The surface that this nanobody covered on the DUF4166 domain-containing protein from Arthrobacter was largely nonpolar. It ran from a helical stretch and its adjoining loop across several leucine-bearing strands, with a few arginines and glutamines among them. All structures and changes in binding described here were computed, and none was checked by experiment.

Target sequence: MSGIYREVLGSAFDRLRPELRDYFSLPVGAVGTGTGTFARAGCPRPALRPLMRAVPLRGAFFGDYGEQVPFSIENRAHRDAAGRPALTAVRTFRFPSATRIFEDTTTLVAPGRLQDALGTGRRLVTGLALSPRADGALVMDSFGAALHLGPVRVPLPGPVGASARVVQWWDAASGRFRISAEVRQRQLGTVFVYDGAFDYAVG

Starting nanobody sequence: QLQLVESGGGLVQAGGSLRLSCTASGSYLALGWFRQGPGKEREFVAYIFRSSDDGYYADSVKGRFTISRDNAKNTLYLQMNSLKSEDTAVYYCAAFRASSDAPIFVWGKGTRVTVSS

In silico complex, binder last:
């Protein structure tokens, strides 16, 4: 049974590294877990941290920043209430002064279409575009962000919106997964990053 | 509805000074200045919270620019000293408003600053 990532990528899924194909093939009902360290995590621009702390997106972006930040990840493949295949990821960032949660649910909302809902309330919703890189990495780009406030959907148009690029790859030299994420707000520049390495197991 | 009106732009020689103003009509969490130079993306310059006298600055302007506000007049100021040719840009006042889980920006129309060498 192919997962949501294979469904969207089609034959391009086979261009991913074997280790990434396993990572992105978590069957419904299965759980994957991992631990590692981010070389950098949080809001990297000191001038923006006060603003990020004043307007937090609970369960997603935050104004903390650190280097060599321990983290864990838990992926759960499941079906949502409408029966659509989904993956919920919970990332736990362990800063010296605080533990922060970054959580999201990626759902196959239609053939070939992924939607990612971020935060504890899943209020920040974006589309995801997937592409393989020539070295077998997976690139994920967000687009079309909107804020969901109960039944009301408030689009966040390009000039005021934010977008993310996430790259995940296998580091053969270390035998570990690597991830690099950058969130850019169009007018503020880079507002959030995390990049690092982790071990991962299903079961 | 929050509206922002900038003023104070103009032509100034390198090494000179200029003061920008922005009058806000409505509520906000913070006010700031952004700029867009020729052929460049809009970039952050400085901001200040409504509730604090502390300004926050981009590295490129720190020490040369000072942000301040007059809450009685609901007006934001940017004092720009030691101006350089790279400071040439349209300067936009922006308001940061809080929703429950996301920041929202409101923009002014901009005021042009040209720094001649």
């Amino acid at each position: 049974m192919s997962g949501i990532y294979r469904e969207v990528l089609g034959s391009a899924f086979d261009r991913l590294r074997p280790e990434l194909r396993d990572y992105f093939s978590l069957p419904v009902g299965a759980v994957g877990t991992g631990t590692g360290t981010f070389a950098r995590a949080g809001c990297p621009r000191p001038a923006l941290r006060p603003l990020m702390r004043a307007v937090p997106l609970r369960g997603a972006f935050f104004g903390d920043y650190g280097e060599q930040v321990p983290f864990s990840i838990e992926n759960r493949a499941h079906r949502d209430a409408a029966g659509r295949p989904a993956l919920t990821a919970v990332r736990t960032f362990r800063f010296p002064s605080a533990t922060r949660i970054f959580e999201d649910t990626t759902t196959l909302v239609a053939p070939g279409r992924l939607q990612d809902a971020l935060g504890t309330g899943r209020r920040l919703v974006t589309g995801l575009a997937l592409s393989p890189r020539a070295d077998g990495a997976l690139v994920m780009d967000s687009f079309g962000a909107a804020l969901h406030l109960g039944p009301v959907r408030v689009p966040l148009p390009g000039p005021v919106g934010a977008s993310a690029r996430v790259v995940q790859w296998w580091d053969a030299a270390s035998g570990r997964f690597r991830i690099s994420a950058e969130v850019r707000q169009r007018q503020l520049g880079t507002v959030f990053v995390y990049d690092g390495a982790f071990d991962y197991a299903v079961g | 509805q929050l509206q922002l009106v900038e003023s104070g732009g103009g032509l100034v020689q390198a090494g000179g000074s200029l003061r920008l103003s922005c009058t806000a009509s409505g509520s906000y969490l913070a006010l700031g200045w952004f700029r867009q130079g020729p052929g460049k993306e809009r970039e952050f310059v400085a901001y200040i919270f409504r509730s604090s006298d502390d300004g926050y600055y981009a590295d490129s302007v720190k020490g040369r620019f000072t942000i301040s506000r007059d809450n009685a007049k609901n007006t934001l100021y940017l004092q720009m000293n030691s101006l350089k040719s790279e400071d040439t840009a349209v300067y936009y006042c922006a308001a940061f408003r809080a929703s429950s889980d996301a920041p929202i920006f409101v923009w002014g129309k901009g005021t042009r600053v040209t720094v001649s060498s």

Residues are numbered sequentially along each chain, not by an antibody scheme. In the starting model, the binder's Phe44, Tyr47, Phe49, Tyr56 and Phe96 gathered around the target's helical residues Ala47, Pro50, Leu51 and Ala54. The binder's third hypervariable loop, CDR3, reached target Val55, Leu57, Arg123 and Leu147, while binder Phe34, Phe105 and Trp107 covered target Gln185, Gln187 and Leu188. This design was the first running best.

Trial 1 gave the binder L29D+F96W, and the complex was predicted to be far less stable. Binder Leu29 had grazed target Ala54 and Val55, and Phe96 had rested on target Leu51. The variant could not be placed reliably on the target. A charge near nonpolar residues or an oversized ring could have been responsible, but the two swaps were not separated.

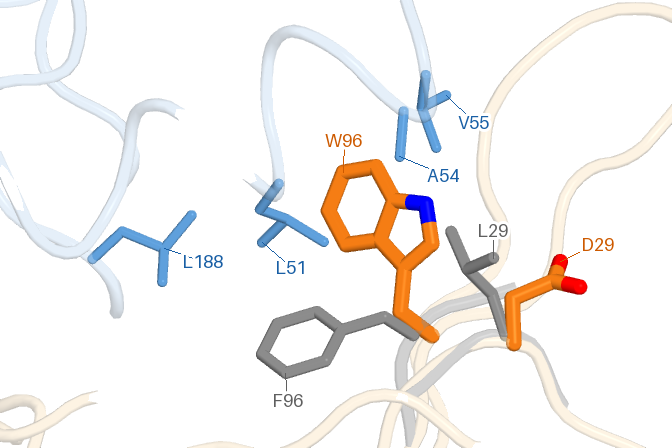
L29D+F96W laid onto the earlier pose near target Leu51, Ala54, Val55 and Leu188, with old side chains gray, new ones orange and target residues blue. Here and below, any dashes link polar atoms that lie close in one sampled model; the description keeps to bonds found in a majority of the models.

What Y56D+A102E produced in trial 2 was much weaker predicted binding. Binder Tyr56 had lain against target Pro50, and binder Ala102 against target Leu147. No dependable pose emerged, perhaps because carboxylates are costly to strip of water and neither partner could offer a polar interaction in return.

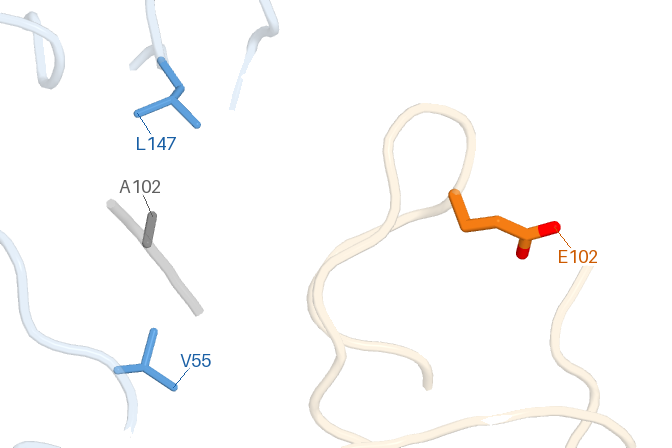
A102E laid onto the earlier pose beside target Val55 and Leu147.

In trial 3, the prediction for A98N+D101G placed it above the running best. Within CDR3, Ala98 had touched target Val55, whereas Asn98 met target Pro56. Asp101 had contacted target Leu57 and formed a salt bridge with target Arg123; Gly101 instead hydrogen-bonded to that arginine through its backbone. Binder Phe105 lost its contact with target Gln185. Glycine's flexibility may have let the loop settle more comfortably, although neither swap could be credited alone. Both were carried forward.

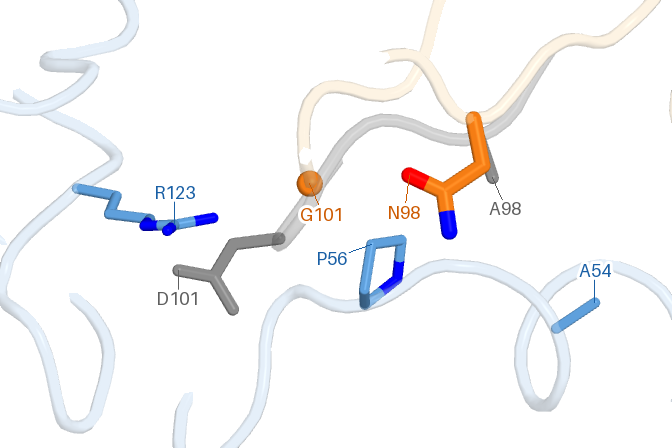
A98N+D101G near target Ala54, Pro56 and Arg123, with the old binder laid onto the new pose.

With G101E in trial 4, the complex was expected to be less stable. The backbone hydrogen bond to target Arg123 disappeared, and the glutamate only skimmed that residue, Leu147 and Leu149. Binder Ala102 gained a contact with target Leu147, apparently too little to offset a charge with no firm partner in this loop. Gly101 stayed.

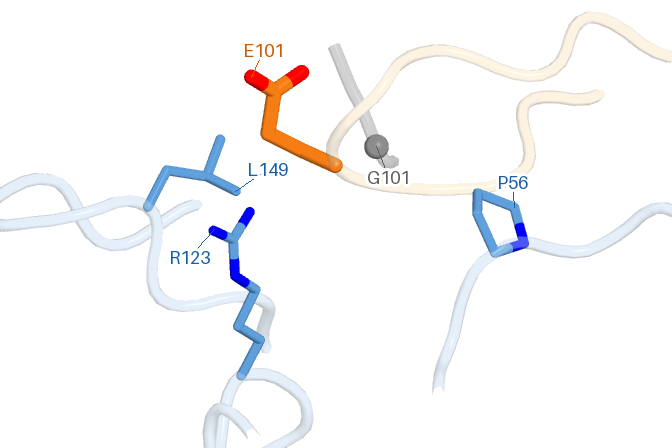
G101E beside target Pro56, Arg123 and Leu149.

What F96I+A102L yielded in trial 5 was tighter predicted binding. Ile96 kept the contact that phenylalanine had made with target Leu51. Ala102 had touched only target Leu149 in the running best, whereas Leu102 reached target Leu124, Leu147 and Leu156. Binder Leu29 and Asn98 also gained contacts with target Ala54 and Val55, respectively. Fuller burial of the leucine cluster was a plausible explanation, though the swap at 96 might also have contributed. This variant became the running best.

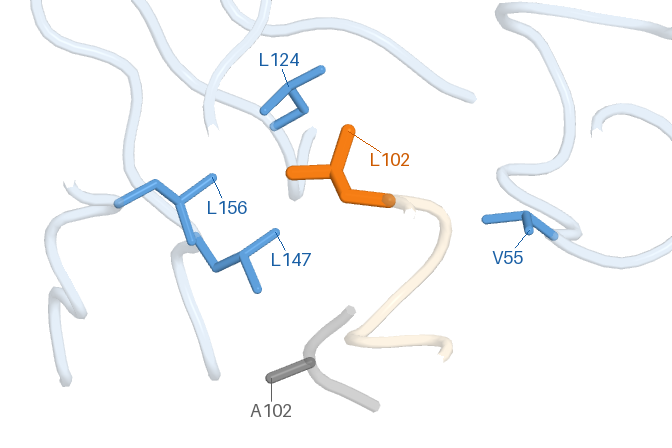
A102L among target Val55, Leu124, Leu147 and Leu156, with the old binder laid onto the new pose.

Modelling of S100G in trial 6 put it about level with the running best. Serine and glycine alike only brushed target Leu57, Arg123, Leu147 and Leu149, suggesting that the hydroxyl contributed little. Binder Leu29 lost its contact with target Ala54 at no evident cost. The swap was not kept.

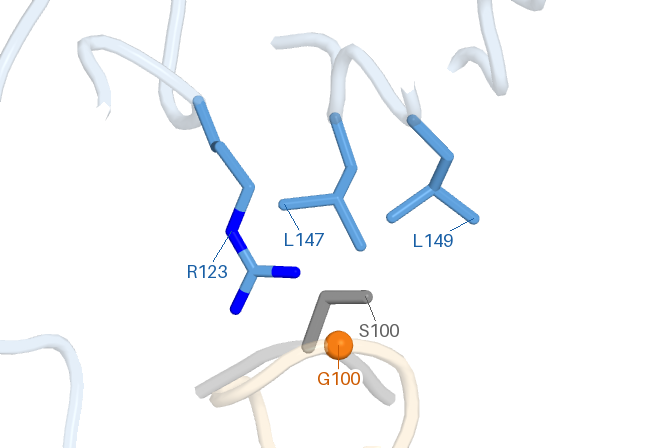
S100G near target Arg123, Leu147 and Leu149.

When the binder acquired S100L+G101E in trial 7, the modelled complex was about as stable as before. Both positions had been only loosely engaged, with Gly101 by now skimming target Val55, Pro56 and Leu57. Leu100 settled against target Leu147 and Leu149, and Glu101 formed a salt bridge with target Arg123. The cost of desolvating a charge or losing glycine's freedom may have cancelled these gains. Neither swap was retained.

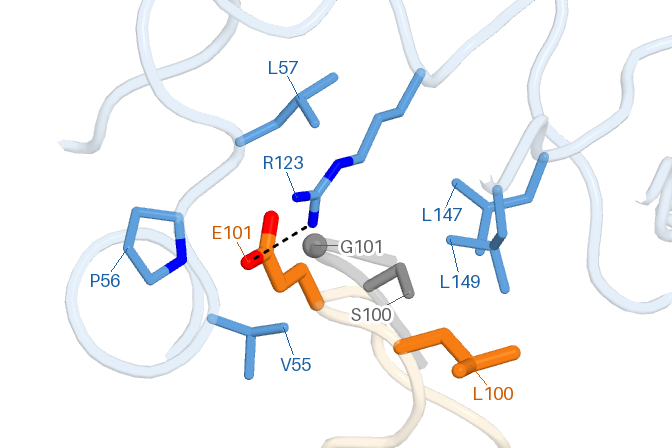
S100L+G101E with target Val55, Pro56, Leu57, Arg123, Leu147 and Leu149.

In trial 8, G101E+L102I produced much weaker computed binding. Glu101 again paired with target Arg123, but Ile102 held only target Leu147, giving up Leu124 and Leu156, and binder Leu29 left target Ala54. Isoleucine branches closer to the backbone than leucine and may have fitted the cluster poorly. Because G101E had been unfavorable alone, the loss could not be assigned wholly to position 102.

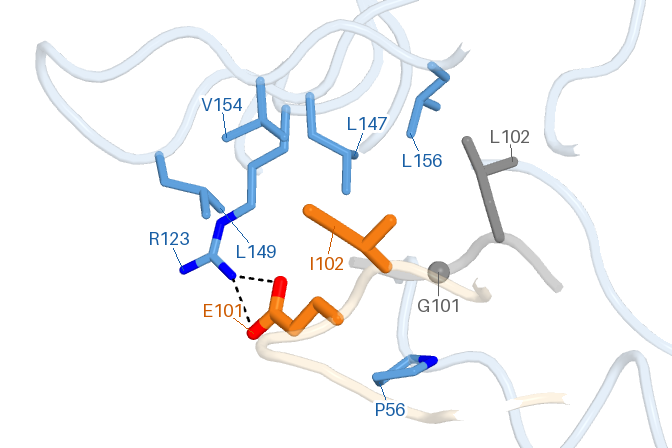
G101E+L102I near target Arg123, Leu147, Leu149 and Leu156, with the old binder laid onto the new pose.

The calculation for I104V in trial 9 ranked it roughly even with the running best. Binder Ile104 had touched target Val160, while the shorter valine found no lasting partner. That contact therefore seemed dispensable, although Ile104 remained.

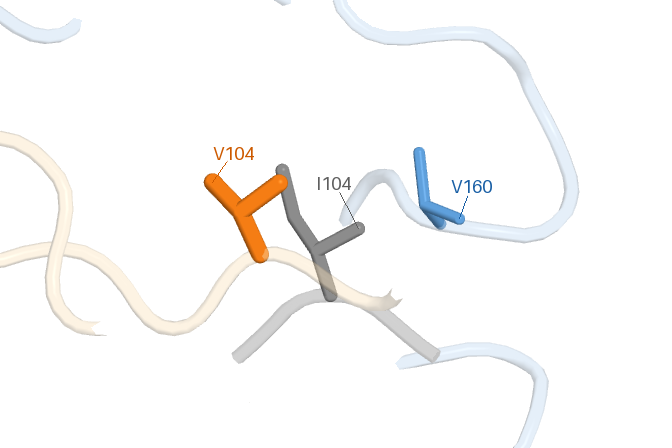
I104V beside target Val160.

Given Y47I+I96Y in trial 10, the binder was predicted to form a far less stable complex. Its framework residue Tyr47 had hydrogen-bonded to the backbone of target Ala47 and Leu51, and both it and Ile96 had pressed against that leucine. The variant's position on the target was uncertain. Isoleucine's side chain could not supply those hydrogen bonds, and a tyrosine at 96 may have crowded the helix.

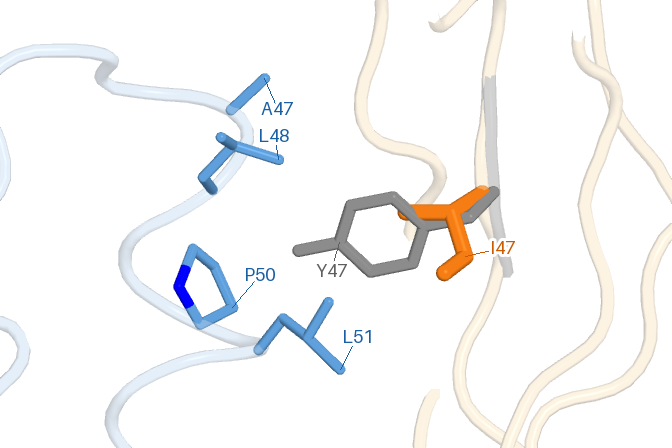
Y47I laid onto the earlier pose at target Ala47, Leu48, Pro50 and Leu51.

What S99L brought in trial 11 was tighter predicted binding. Binder Ser99 had scarcely reached target Leu147, whereas leucine nestled against it. This single swap could take the credit, probably because a larger nonpolar side chain shielded more of the target leucine from water. Leu99 joined the running best.

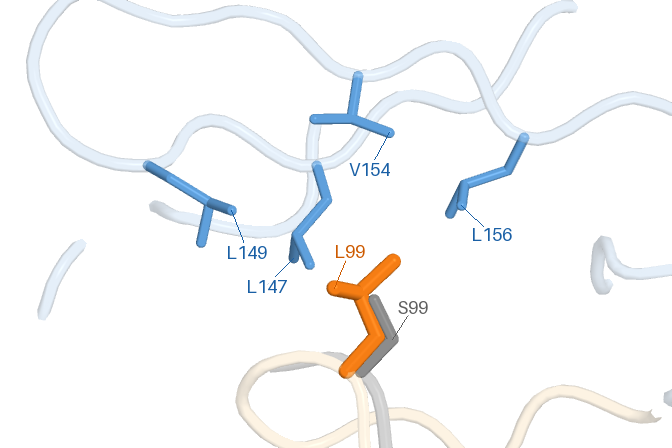
S99L with target Leu147, Leu149, Val154 and Leu156.

Modelling of F49V in trial 12 placed it far below the running best. The ring of binder Phe49, at the start of CDR2, had spanned target Pro50, Leu51 and Ala54, and valine hardly reached any of them. Nonpolar character alone appeared insufficient without the size to cover the helix.

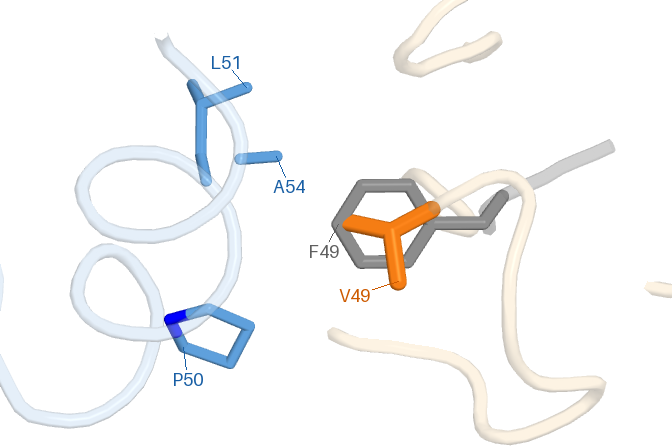
F49V facing target Pro50, Leu51 and Ala54.

Once the binder carried Y47L+S100K in trial 13, the computed complex was much less stable. No trustworthy pose was found. Leucine lacked the hydroxyl with which binder Tyr47 had bonded to the helix backbone, and lysine put a positive charge where Ser100 had lain near target Arg123 and several leucines. Either change could have mattered.

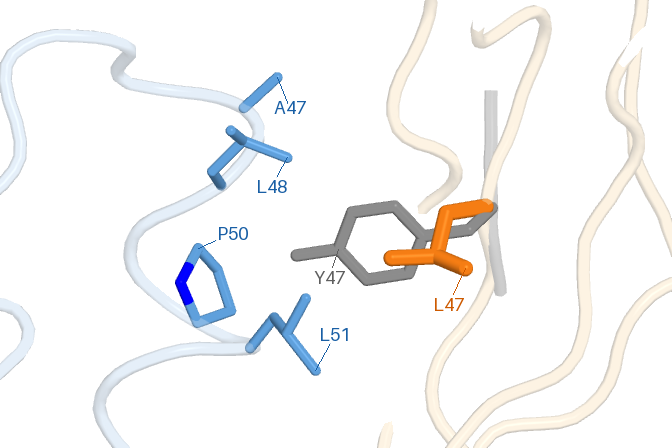
Y47L at target Ala47, Leu48, Pro50 and Leu51.

In trial 14, S52G+L99I left predicted binding essentially unaltered. Binder position 52, in CDR2, had no persistent target contact as serine or glycine. Ile99 only grazed target Leu147, which Leu99 had held more closely, so the contacts did not explain why the variant kept pace. The running best was unchanged.

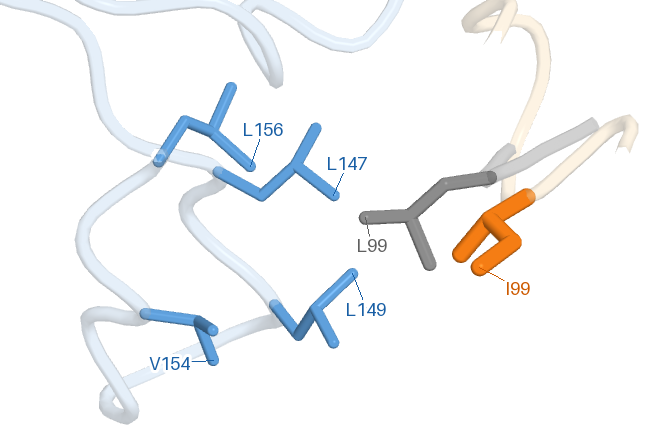
L99I near target Leu147, Leu149, Val154 and Leu156.

The prediction for Y47W in trial 15 set it far below the running best. Binder Tyr47 had combined packing against target Leu51 with hydrogen bonds to the helix, while the tryptophan variant had no well-defined placement. This single swap suggested that a larger ring, with its hydrogen-bond donor in a different place, could not reproduce tyrosine's fit.

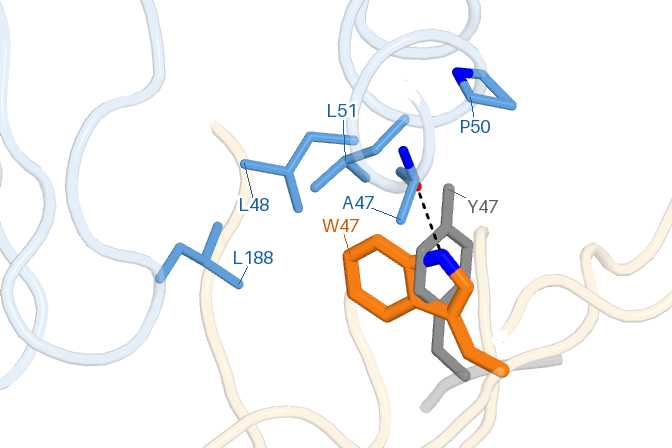
Y47W with target Ala47, Leu48, Pro50, Leu51 and Leu188.

With Y47F+F105I in trial 16, the complex was expected to be far less stable. Phenylalanine kept the ring at binder position 47 but lacked the hydroxyl, and isoleucine replaced the ring that had covered target Gln185, Gln187 and Leu188. The variant could not be positioned with confidence. This was consistent with a need for the hydroxyl, but the second swap prevented a clean test.

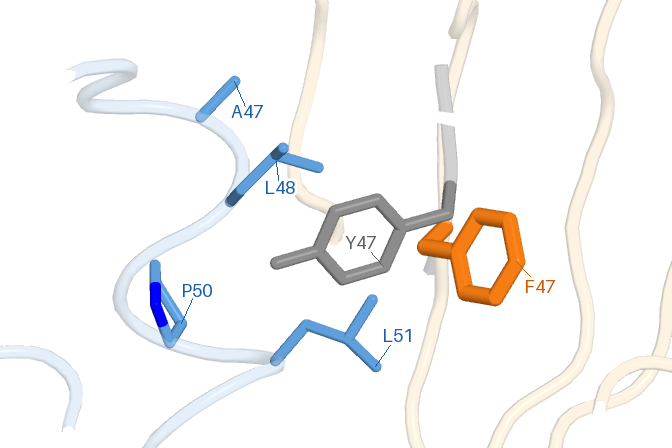
Y47F beside target Ala47, Leu48, Pro50 and Leu51.

What N98R+L102D produced in trial 17 was much weaker modelled binding. In the running best, Asn98 lay against target Val55, and Leu102 against target Leu124 and Leu147. The variant gave no reliable pose, plausibly because both swaps directed charges at nonpolar surface.

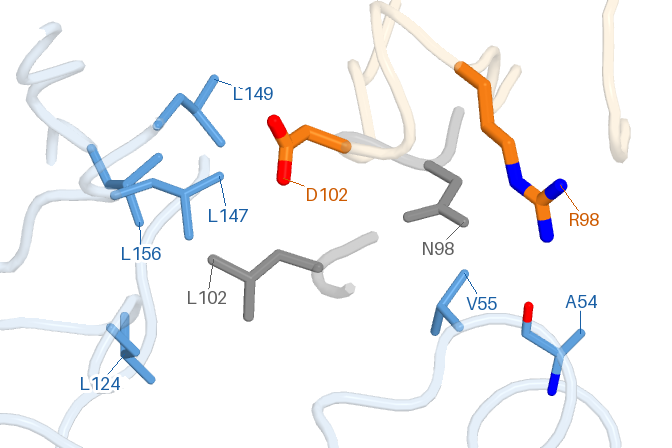
N98R+L102D laid onto the earlier pose near target Ala54, Val55, Leu124, Leu147, Leu149 and Leu156.

The calculation for I96M+S100L in trial 18 put it far below the running best. Met96 kept isoleucine's contact with target Leu51 and added Val55, and Leu100 lay against target Leu147 and Leu149, which serine had only brushed. However, binder Leu102 lost target Leu124. The added bulk may have shifted CDR3 from a better fit, though the contacts did not clearly account for so large a drop. Neither swap was kept.

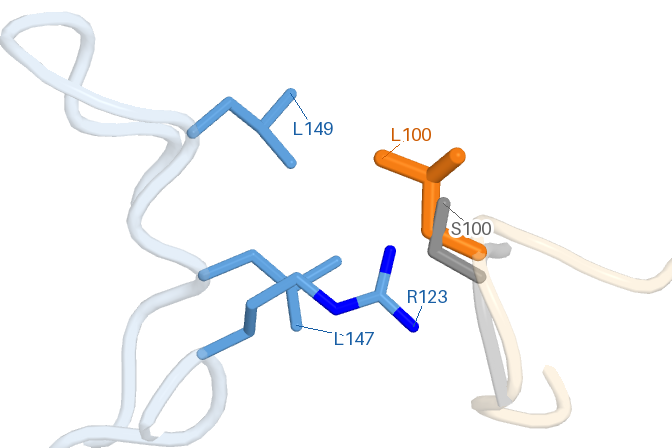
S100L near target Arg123, Leu147 and Leu149.

The best design overall was that of trial 11, carrying F96I+A98N+S99L+D101G+A102L. It was predicted to bind far better than the start, with moderate confidence in its modelled interface.

Final nanobody sequence: QLQLVESGGGLVQAGGSLRLSCTASGSYLALGWFRQGPGKEREFVAYIFRSSDDGYYADSVKGRFTISRDNAKNTLYLQMNSLKSEDTAVYYCAAIRNLSGLPIFVWGKGTRVTVSS

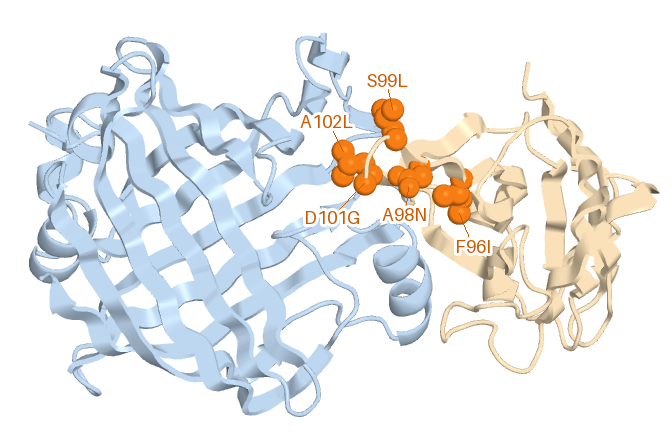
The whole final complex, with the target pale blue, the binder pale orange and the side chains that differ from the start as orange spheres.

Against the target's helix, the predictions favored tyrosine at binder position 47, bonding to the backbone of target Ala47 and Leu51, and a broad ring at binder position 49. Binder Phe44, Tyr56 and Ile96 completed that face, while Phe34, Phe105 and Trp107 supplied aromatic cover around target Gln187 and Leu188. In CDR3, the preferred design presented leucines at 99 and 102 to target Leu147, the latter also reaching Leu124. It set Asn98 and Pro103 against target Val55 and kept glycine at 101. Binder positions 52, 100 and 104 tolerated smaller residues.

The predictions argued against replacing binder Tyr47 or shrinking Phe49. On the less certain evidence of paired swaps, they also disfavored charges facing nonpolar patches, isoleucine at 102, and tryptophan, tyrosine or methionine at 96. Glutamate at 101 came with no predicted gain even when it formed a salt bridge. Overall, they favored nonpolar side chains shaped to fit the target's leucines, added without disturbing the contacts already in place.